# Side-chain changes in a minibinder against a WbuC cupin protein

The starting design was a helical, 63-residue minibinder that sat with its last helix and C-terminus at the pocket of the target, a cupin fold metalloprotein WbuC cupin domain-containing protein from Alteromonadaceae. All structures and binding effects described here were computed, and none was measured.

Target sequence: MLANNEDVTSKQSAVERMGIKRFDKTLFENLKAQADRSSRRRAHLNVHNNYQDPVQRLFIAMMPDSYVRPHRHTQPHKWEFFMVLDGELDLIFFDEQGRCEQRISLCANGETSGVEIPPNVWHATTCHSPVVFMEVKQGPYEVTDDKGFAPWSPEEGSALVPDFLARVKQVREGEYLNDK

Starting design: MTFLELLQQKRNRSEDQEEKQILQKIYNQLVASGGDLDAVFGSSDLSKKEKKFLKEYIDMYQS

Structure prediction before any mutation:
């Protein structure tokens, strides 16, 4: 029986009563379990209290079969800071035609654990095993902010996704996703 | 594509009538609030299930 979230962390410390937030291994294991149960095979935990907060920071757990559609953020303030906390995350960067320009492995406690992605850079994330990472981005989050999805990529839920995702996991710098 | 446009697209493409109704309700609340997500989440007009549904769409769009 793995209903281990039923008894919420009832041992809340005095530090947490002062408003100090603690992020421990149990939190991250629970987030991975949540990702494993989800249809999108990933789970988000926002640390910010409001979407209006000027600094948005969140944890993401992701399973290997989660599909993150290649995308970019088009507004000049939409940088994204990534730091891997547990496991390994692959970041793949593309040109306008879906050619892999760069592939970076981010590893908790490895040579490279994080990056900051500037606006207007096509990118996708994937992993070969469960991963937990954090994102930091400038808020507020606005529902009218624009996000570009790569036109050479399938929508989430498409029957094309399994083959496409497998290609994203293996594409090397200089190669196109749909090599002919 | 904006988040509001994504909600419209998902509503239009859905074959699940309950899903369409939830997406329409969320879209209307966002428009009525001037795009204020915090007000929509704090509102009693959406159920806990509907707020969970909204959170999942935001998470998909954010990543």
């Amino acid at each position: 029986m793995l209903a281990n979230n039923e008894d919420v962390t009832s041992k809340q410390s005095a530090v947490e009563r002062m408003g100090i937030k603690r992020f421990d291994k149990t939190l991250f294991e629970n987030l991975k379990a949540q990702a494993d149960r989800s249809s999108r095979r990933r789970a988000h935990l926002n640390v910010h209290n409001n979407y209006q907060d000027p600094v948005q920071r969140l944890f993401i757990a992701m399973m290997p079969d989660s599909y993150v559609r290649p995308h970019r953020h088009t507004q000049p303030h939409k940088w994204e800071f990534f730091m891997v906390l547990d496991g390994e995350l692959d970041l793949i960067f593309f040109d306008e035609q879906g050619r892999c320009e760069q592939r970076i492995s981010l590893c908790a406690n490895g040579e490279t654990s994080g990056v900051e992605i500037p606006p207007n850079v096509w990118h996708a994330t994937t992993c070969h095993s469960p991963v937990v990472f954090m994102e930091v981005k400038q808020g507020p989050y606005e529902v009218t902010d624009d996000k570009g999805f790569a036109p050479w990529s399938p929508e989430e839920g498409s029957a094309l996704v399994p083959d496409f995702l497998a290609r994203v996991k293996q594409v090397r710098e200089g190669e196109y996703l749909n090599d002919k | 594509m904006t988040f509001l446009e994504l909600l419209q697209q998902k509503r239009n493409r859905s074959e699940d009538q309950e899903e369409k109704q939830i997406l329409q309700k969320i879209y209307n609340q966002l428009v009525a609030s001037g795009g204020d997500l915090d007000a929509v989440f704090g509102s009693s007009d959406l159920s806990k299930k509907e707020k969970k549904f909204l959170k999942e769409y935001i998470d998909m769009y954010q990543s």

The binder's N-terminus lay along the target loop from Val143 to Lys147. Helix 3 rested on target Tyr51, Tyr141 and Val143, while helix 4 ran past target Arg40 and His44 and brought the terminal residue to target His71. Each trial was compared with the parent sequence, the best design up to that point.

## Trial 1: R13K/M60D

Binder Arg13, in helix 1, formed a salt bridge with target Glu155, and Met60, in helix 4, packed against target Arg40 and Glu156. The pair of changes was predicted to be neutral and was not kept. Lys13 preserved the salt bridge. Asp60 paired with target Arg40 and Arg42 but lay near Glu156, so repulsion may have offset the attraction.

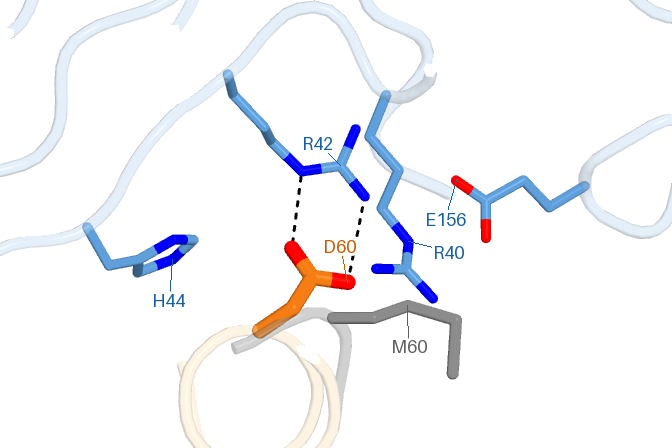
M60D beside target Arg40, Arg42, His44 and Glu156, with the old side chain gray, the new one orange and target residues blue. Each close-up shows one of several predicted models, with close polar atoms joined by dashes; the text counts only contacts that most of the models share.

## Trial 2: F3I/M60D

M60D was next combined with a change at binder Phe3, which touched target Val143 through packing and a backbone hydrogen bond. Computed binding stayed about level, and the parent sequence remained. Ile3 still packed on Val143, although the hydrogen bond disappeared. Asp60 again sat between opposing charges.

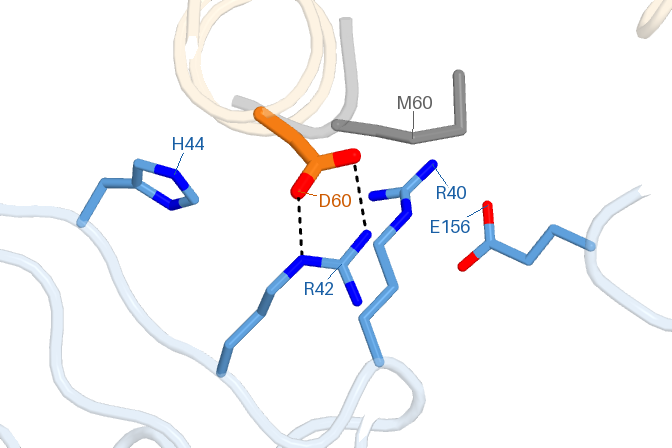
M60D with target Arg40, Arg42, His44 and Glu156.

## Trial 3: Q9M/L37Q

Binder Gln9 only grazed target Glu155, whereas Leu37, in helix 3, packed against target Tyr51, Tyr141 and Val143. Predicted affinity decreased sharply, and the variant was discarded. No reliable binding pose emerged. Placing a polar amide on that largely nonpolar patch was the likelier cause, though Q9M could not be excluded.

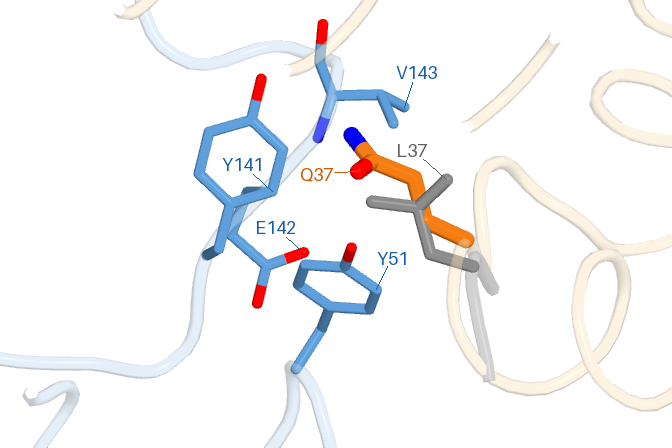
L37Q laid onto the parent's pose, with target Tyr51, Tyr141, Glu142 and Val143.

## Trial 4: L37E/S63T

This trial replaced the same leucine along with binder Ser63, whose backbone hydrogen-bonded to target His71. The combination was predicted to be strongly deleterious and was dropped. The binder again could not be placed with confidence, probably because burying a carboxylate against tyrosine rings and a valine is costly.

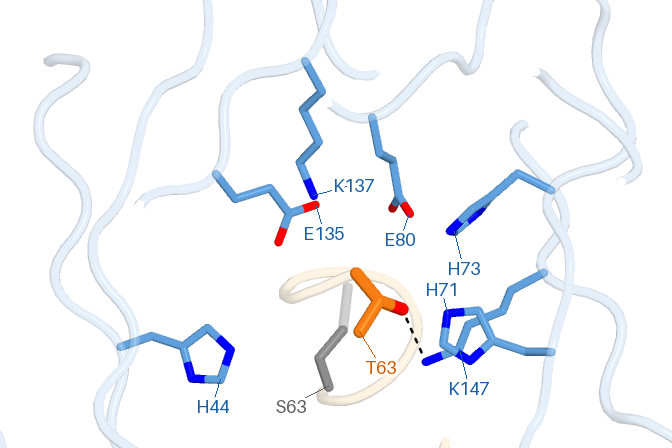
S63T with target His44, His71, His73, Glu80, Glu135, Lys137 and Lys147.

## Trial 5: M60L/S63T

Binder Met60 lay against target Arg40 and Glu156, and Ser63 reached target His71. Changing both left predicted affinity essentially unchanged, so neither change was retained. Leu60 still packed on Arg40 and added a backbone hydrogen bond to target Lys147, while the Thr63 backbone bonded to target His71 and His73. The tolerance of threonine here pointed to L37E as the problem in trial 4.

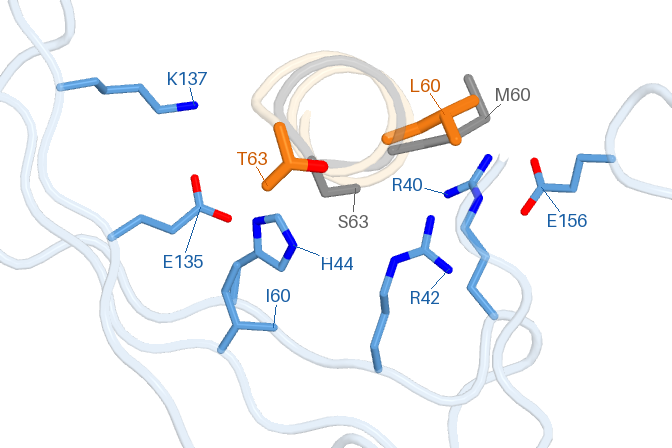
M60L/S63T with target Arg40, Arg42, His44, Ile60, Glu135, Lys137 and Glu156.

## Trial 6: I58K/M60I

Binder Ile58, in helix 4, packed on target Tyr51 and Tyr141, and Met60 on target Arg40 and Glu156. The variant was predicted to bind more weakly and was set aside. Both new side chains kept those partners, so lost contacts did not explain the result. Since position 60 had accepted other residues, a charged lysine on the tyrosine patch was the more plausible liability.

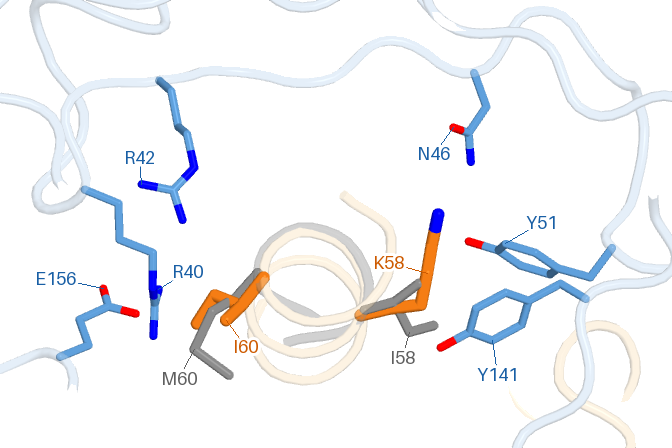
I58K/M60I with target Arg40, Arg42, Asn46, Tyr51, Tyr141 and Glu156.

## Trial 7: E56I/D59A

In binder helix 4, the Glu56 backbone hydrogen-bonded to target Arg40, and Asp59 packed on target His44. Computed binding went down, leaving the parent sequence in place. Ile56 and Ala59 made only marginal contact with this region. Removing two acidic side chains beside a basic surface may also have cost electrostatic attraction.

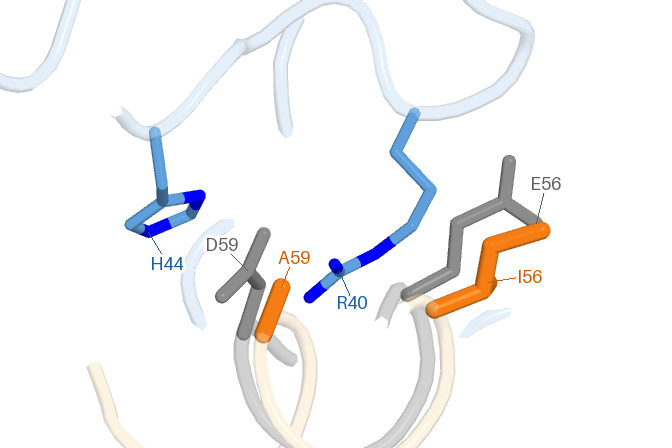
E56I/D59A with target Arg40 and His44.

## Trial 8: F41H/Y61H

Binder Phe41, in helix 3, rested on target Tyr51. Tyr61, in helix 4, packed on target Tyr141 and Lys147 and hydrogen-bonded to the backbone of Asp145 and Lys147. The changes were predicted to be beneficial, and this variant became the parent sequence.

His41 had no persistent target contact. His61 kept the packing and gained a hydrogen bond to Tyr141, while neighboring binder Gln62 gained one to target Gln56. A compact ring able to both pack and bond may suit this site, although Y61H was not tested alone.

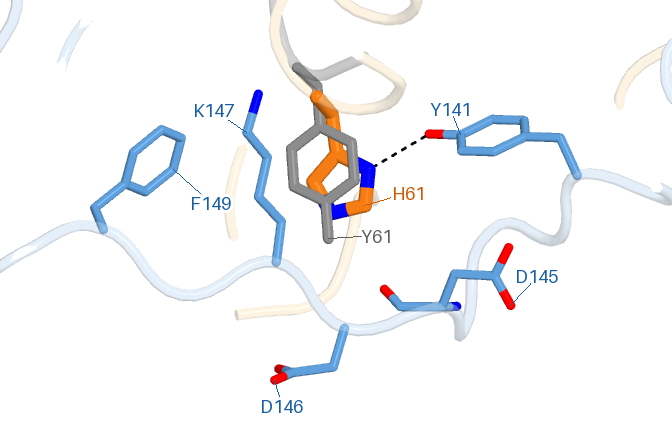
Y61H with target Tyr141, Asp145, Asp146, Lys147 and Phe149.

## Trial 9: L6F/S63T

Binder Leu6, in helix 1, scarcely reached target Phe149, and the Ser63 backbone now bonded to target His71 and His73. Predicted affinity increased, and both changes were carried forward. Phe6 packed against Phe149, while Thr63 kept the hydrogen bonds and added packing on target His44 and Glu135. Both larger side chains probably filled spare room, but their contributions were not separated.

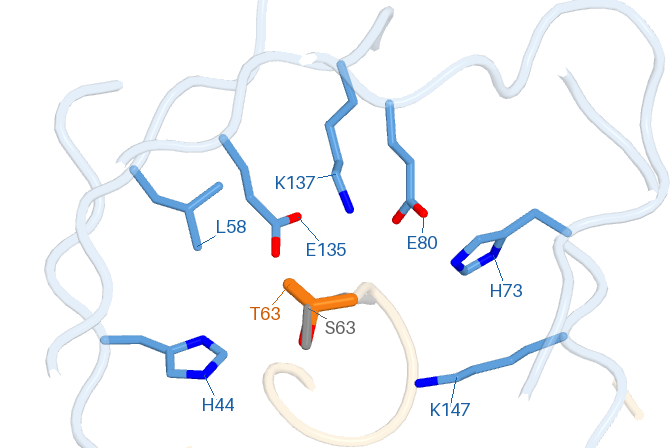
S63T with target His44, Leu58, His73, Glu80, Glu135, Lys137 and Lys147.

## Trial 10: Y57K/M60E

Binder Tyr57 had no lasting contact with the target, while Met60 packed on target Arg40 and bonded through its backbone to Lys147. The predicted effect was neutral, and the parent sequence stood. Lys57 also stayed off the interface. Glu60 kept the methionine's contacts and approached the like charge of target Glu156, again suggesting a permissive site with mixed charges.

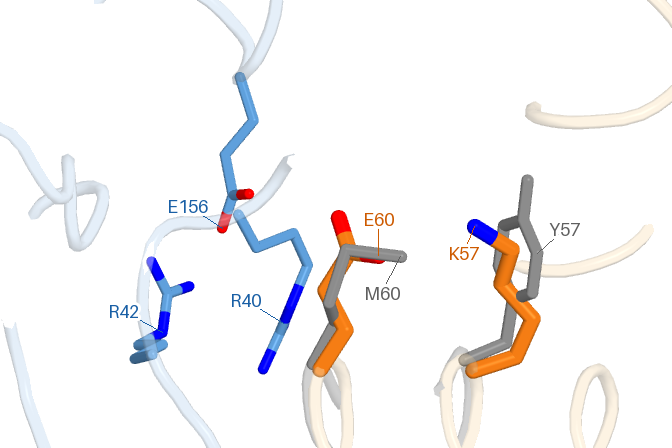
Y57K/M60E with target Arg40, Arg42 and Glu156.

## Trial 11: N12D/L37I

Binder Asn12 lay off the interface, and Leu37 occupied the patch formed by target Tyr51, Tyr141 and Val143. This variant was predicted to bind more weakly and was not adopted. Asp12 made no steady contact. Ile37 still covered the patch and also touched target Glu142, but binder Gln62 lost its contacts with target Gln56 and Lys137. The differently branched side chain may have shifted the binder slightly.

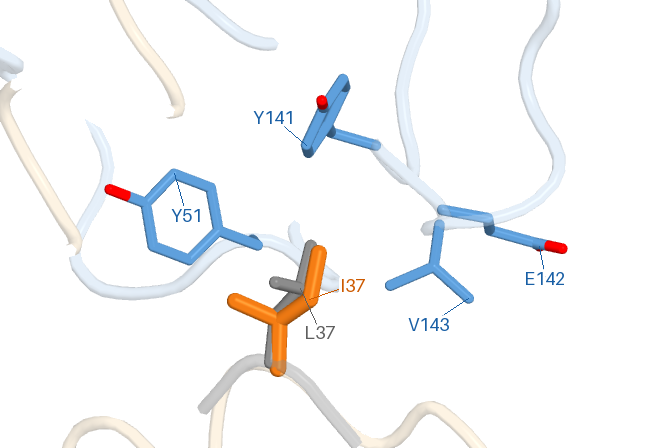
L37I with target Tyr51, Tyr141, Glu142 and Val143.

## Trial 12: Q62F/T63S

Binder Gln62 hydrogen-bonded to target Gln56 and packed on Lys137 and Tyr141, while Thr63 packed on target His44 and Glu135. With both replaced, computed binding went down, and the variant was dropped. Phe62 lay against target Tyr141, Glu142 and Asp145 but could not bond to Gln56, and binder His61 lost its bond to Tyr141. Ser63 bonded to His44 and Glu135 but no longer to target His71 or His73. The terminal polar network appeared to have been rearranged unfavorably.

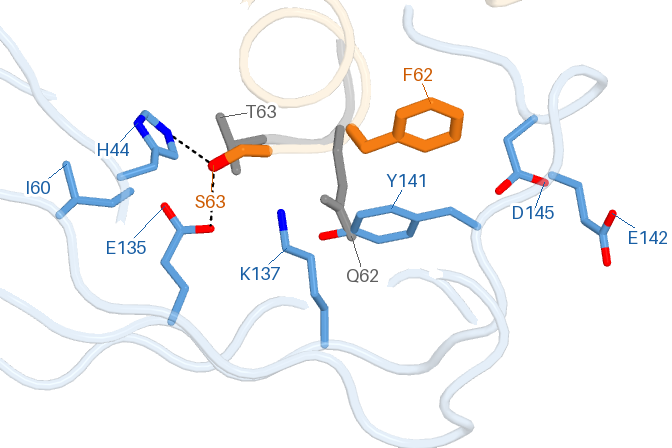
Q62F/T63S with target His44, Ile60, Glu135, Lys137, Tyr141, Glu142 and Asp145.

## Trial 13: M1Q/L30R

Binder Met1 packed on target Phe149 and made backbone hydrogen bonds to Asp146 and Lys147. Leu30, in helix 2, just brushed target Val143. Predicted affinity decreased greatly, and the changes were discarded. No dependable pose was obtained. Gln1 may have weakened the nonpolar contact with Phe149, or Arg30 may have disturbed the binder's own packing.

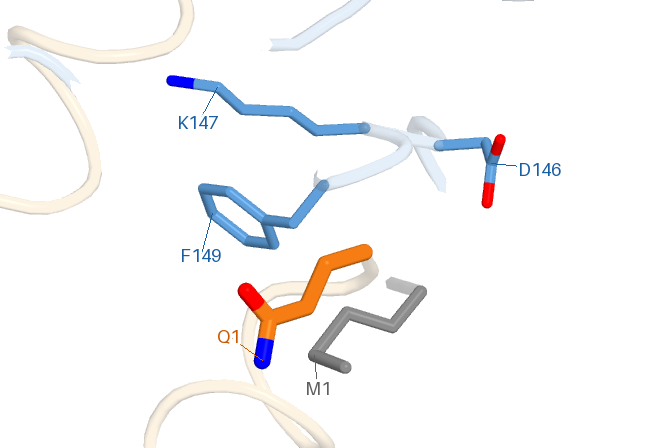
M1Q laid onto the parent's pose, with target Asp146, Lys147 and Phe149.

## Trial 14: L4Y/D59N

Binder Leu4 packed on target Val143, and Asp59 on target His44. These changes were predicted to be neutral and were not kept. Tyr4 and Asn59 retained the same partners, although binder Lys55 lost its hydrogen bond to the His44 backbone. Contact with His44 apparently did not require a charge at position 59.

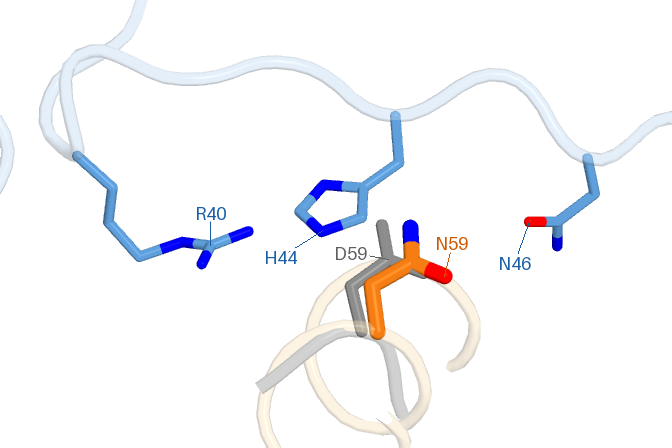
D59N with target Arg40, His44 and Asn46.

## Trial 15: K10S/H61Q

Binder Lys10 lightly touched target Glu156, while His61 packed on target Tyr141 and Lys147 and hydrogen-bonded to Tyr141. The variant was predicted to bind far more weakly and was not retained. Ser10 lay clear of the target, and Gln61 kept hold of Lys147 but lost Tyr141 entirely. Because both tyrosine and histidine had packed on Tyr141, loss of the ring was the likely cause, though K10S may have contributed.

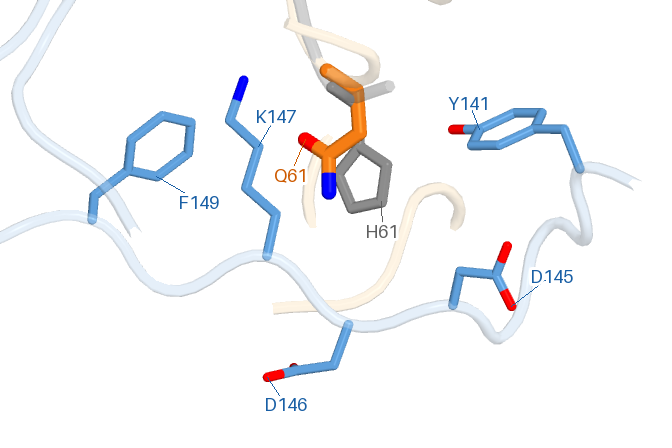
H61Q with target Tyr141, Asp145, Asp146, Lys147 and Phe149.

## The final design

The best design came from trial 9 and carried L6F/F41H/Y61H/S63T. It was predicted to bind far more tightly than the starting design, with a confidently modelled interface.

Final sequence: MTFLEFLQQKRNRSEDQEEKQILQKIYNQLVASGGDLDAVHGSSDLSKKEKKFLKEYIDMHQT

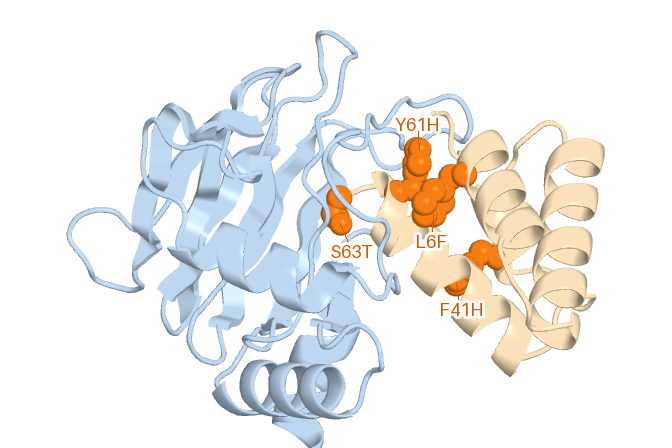
The final complex, with the target pale blue, the binder pale orange and the side chains that differ from the start as orange spheres.

## What the predictions favored

Every trial paired two changes, so preferences at single positions remained inferences. The predictions favored nonpolar cover for the patch of target Tyr51, Tyr141 and Val143, supplied by binder Leu37 and Ile58. At the N-terminus, they favored binder Met1 and Phe6 against target Phe149.

Toward the pocket, the preferred binder residues were a hydrogen-bonding ring at 61 beside target Tyr141, glutamine at 62 reaching target Gln56, and threonine at 63 against target His44 and Glu135. Binder position 60 accepted both acidic and nonpolar residues, and positions 3, 4, 13 and 57 tolerated the substitutions tried.

The predictions argued against polar or charged residues at binder positions 37 and 58, and even against isoleucine at 37. They also disfavored losing the ring at 61, placing a bulky aromatic at 62, making 56 and 59 both nonpolar, and making 1 and 30 both polar.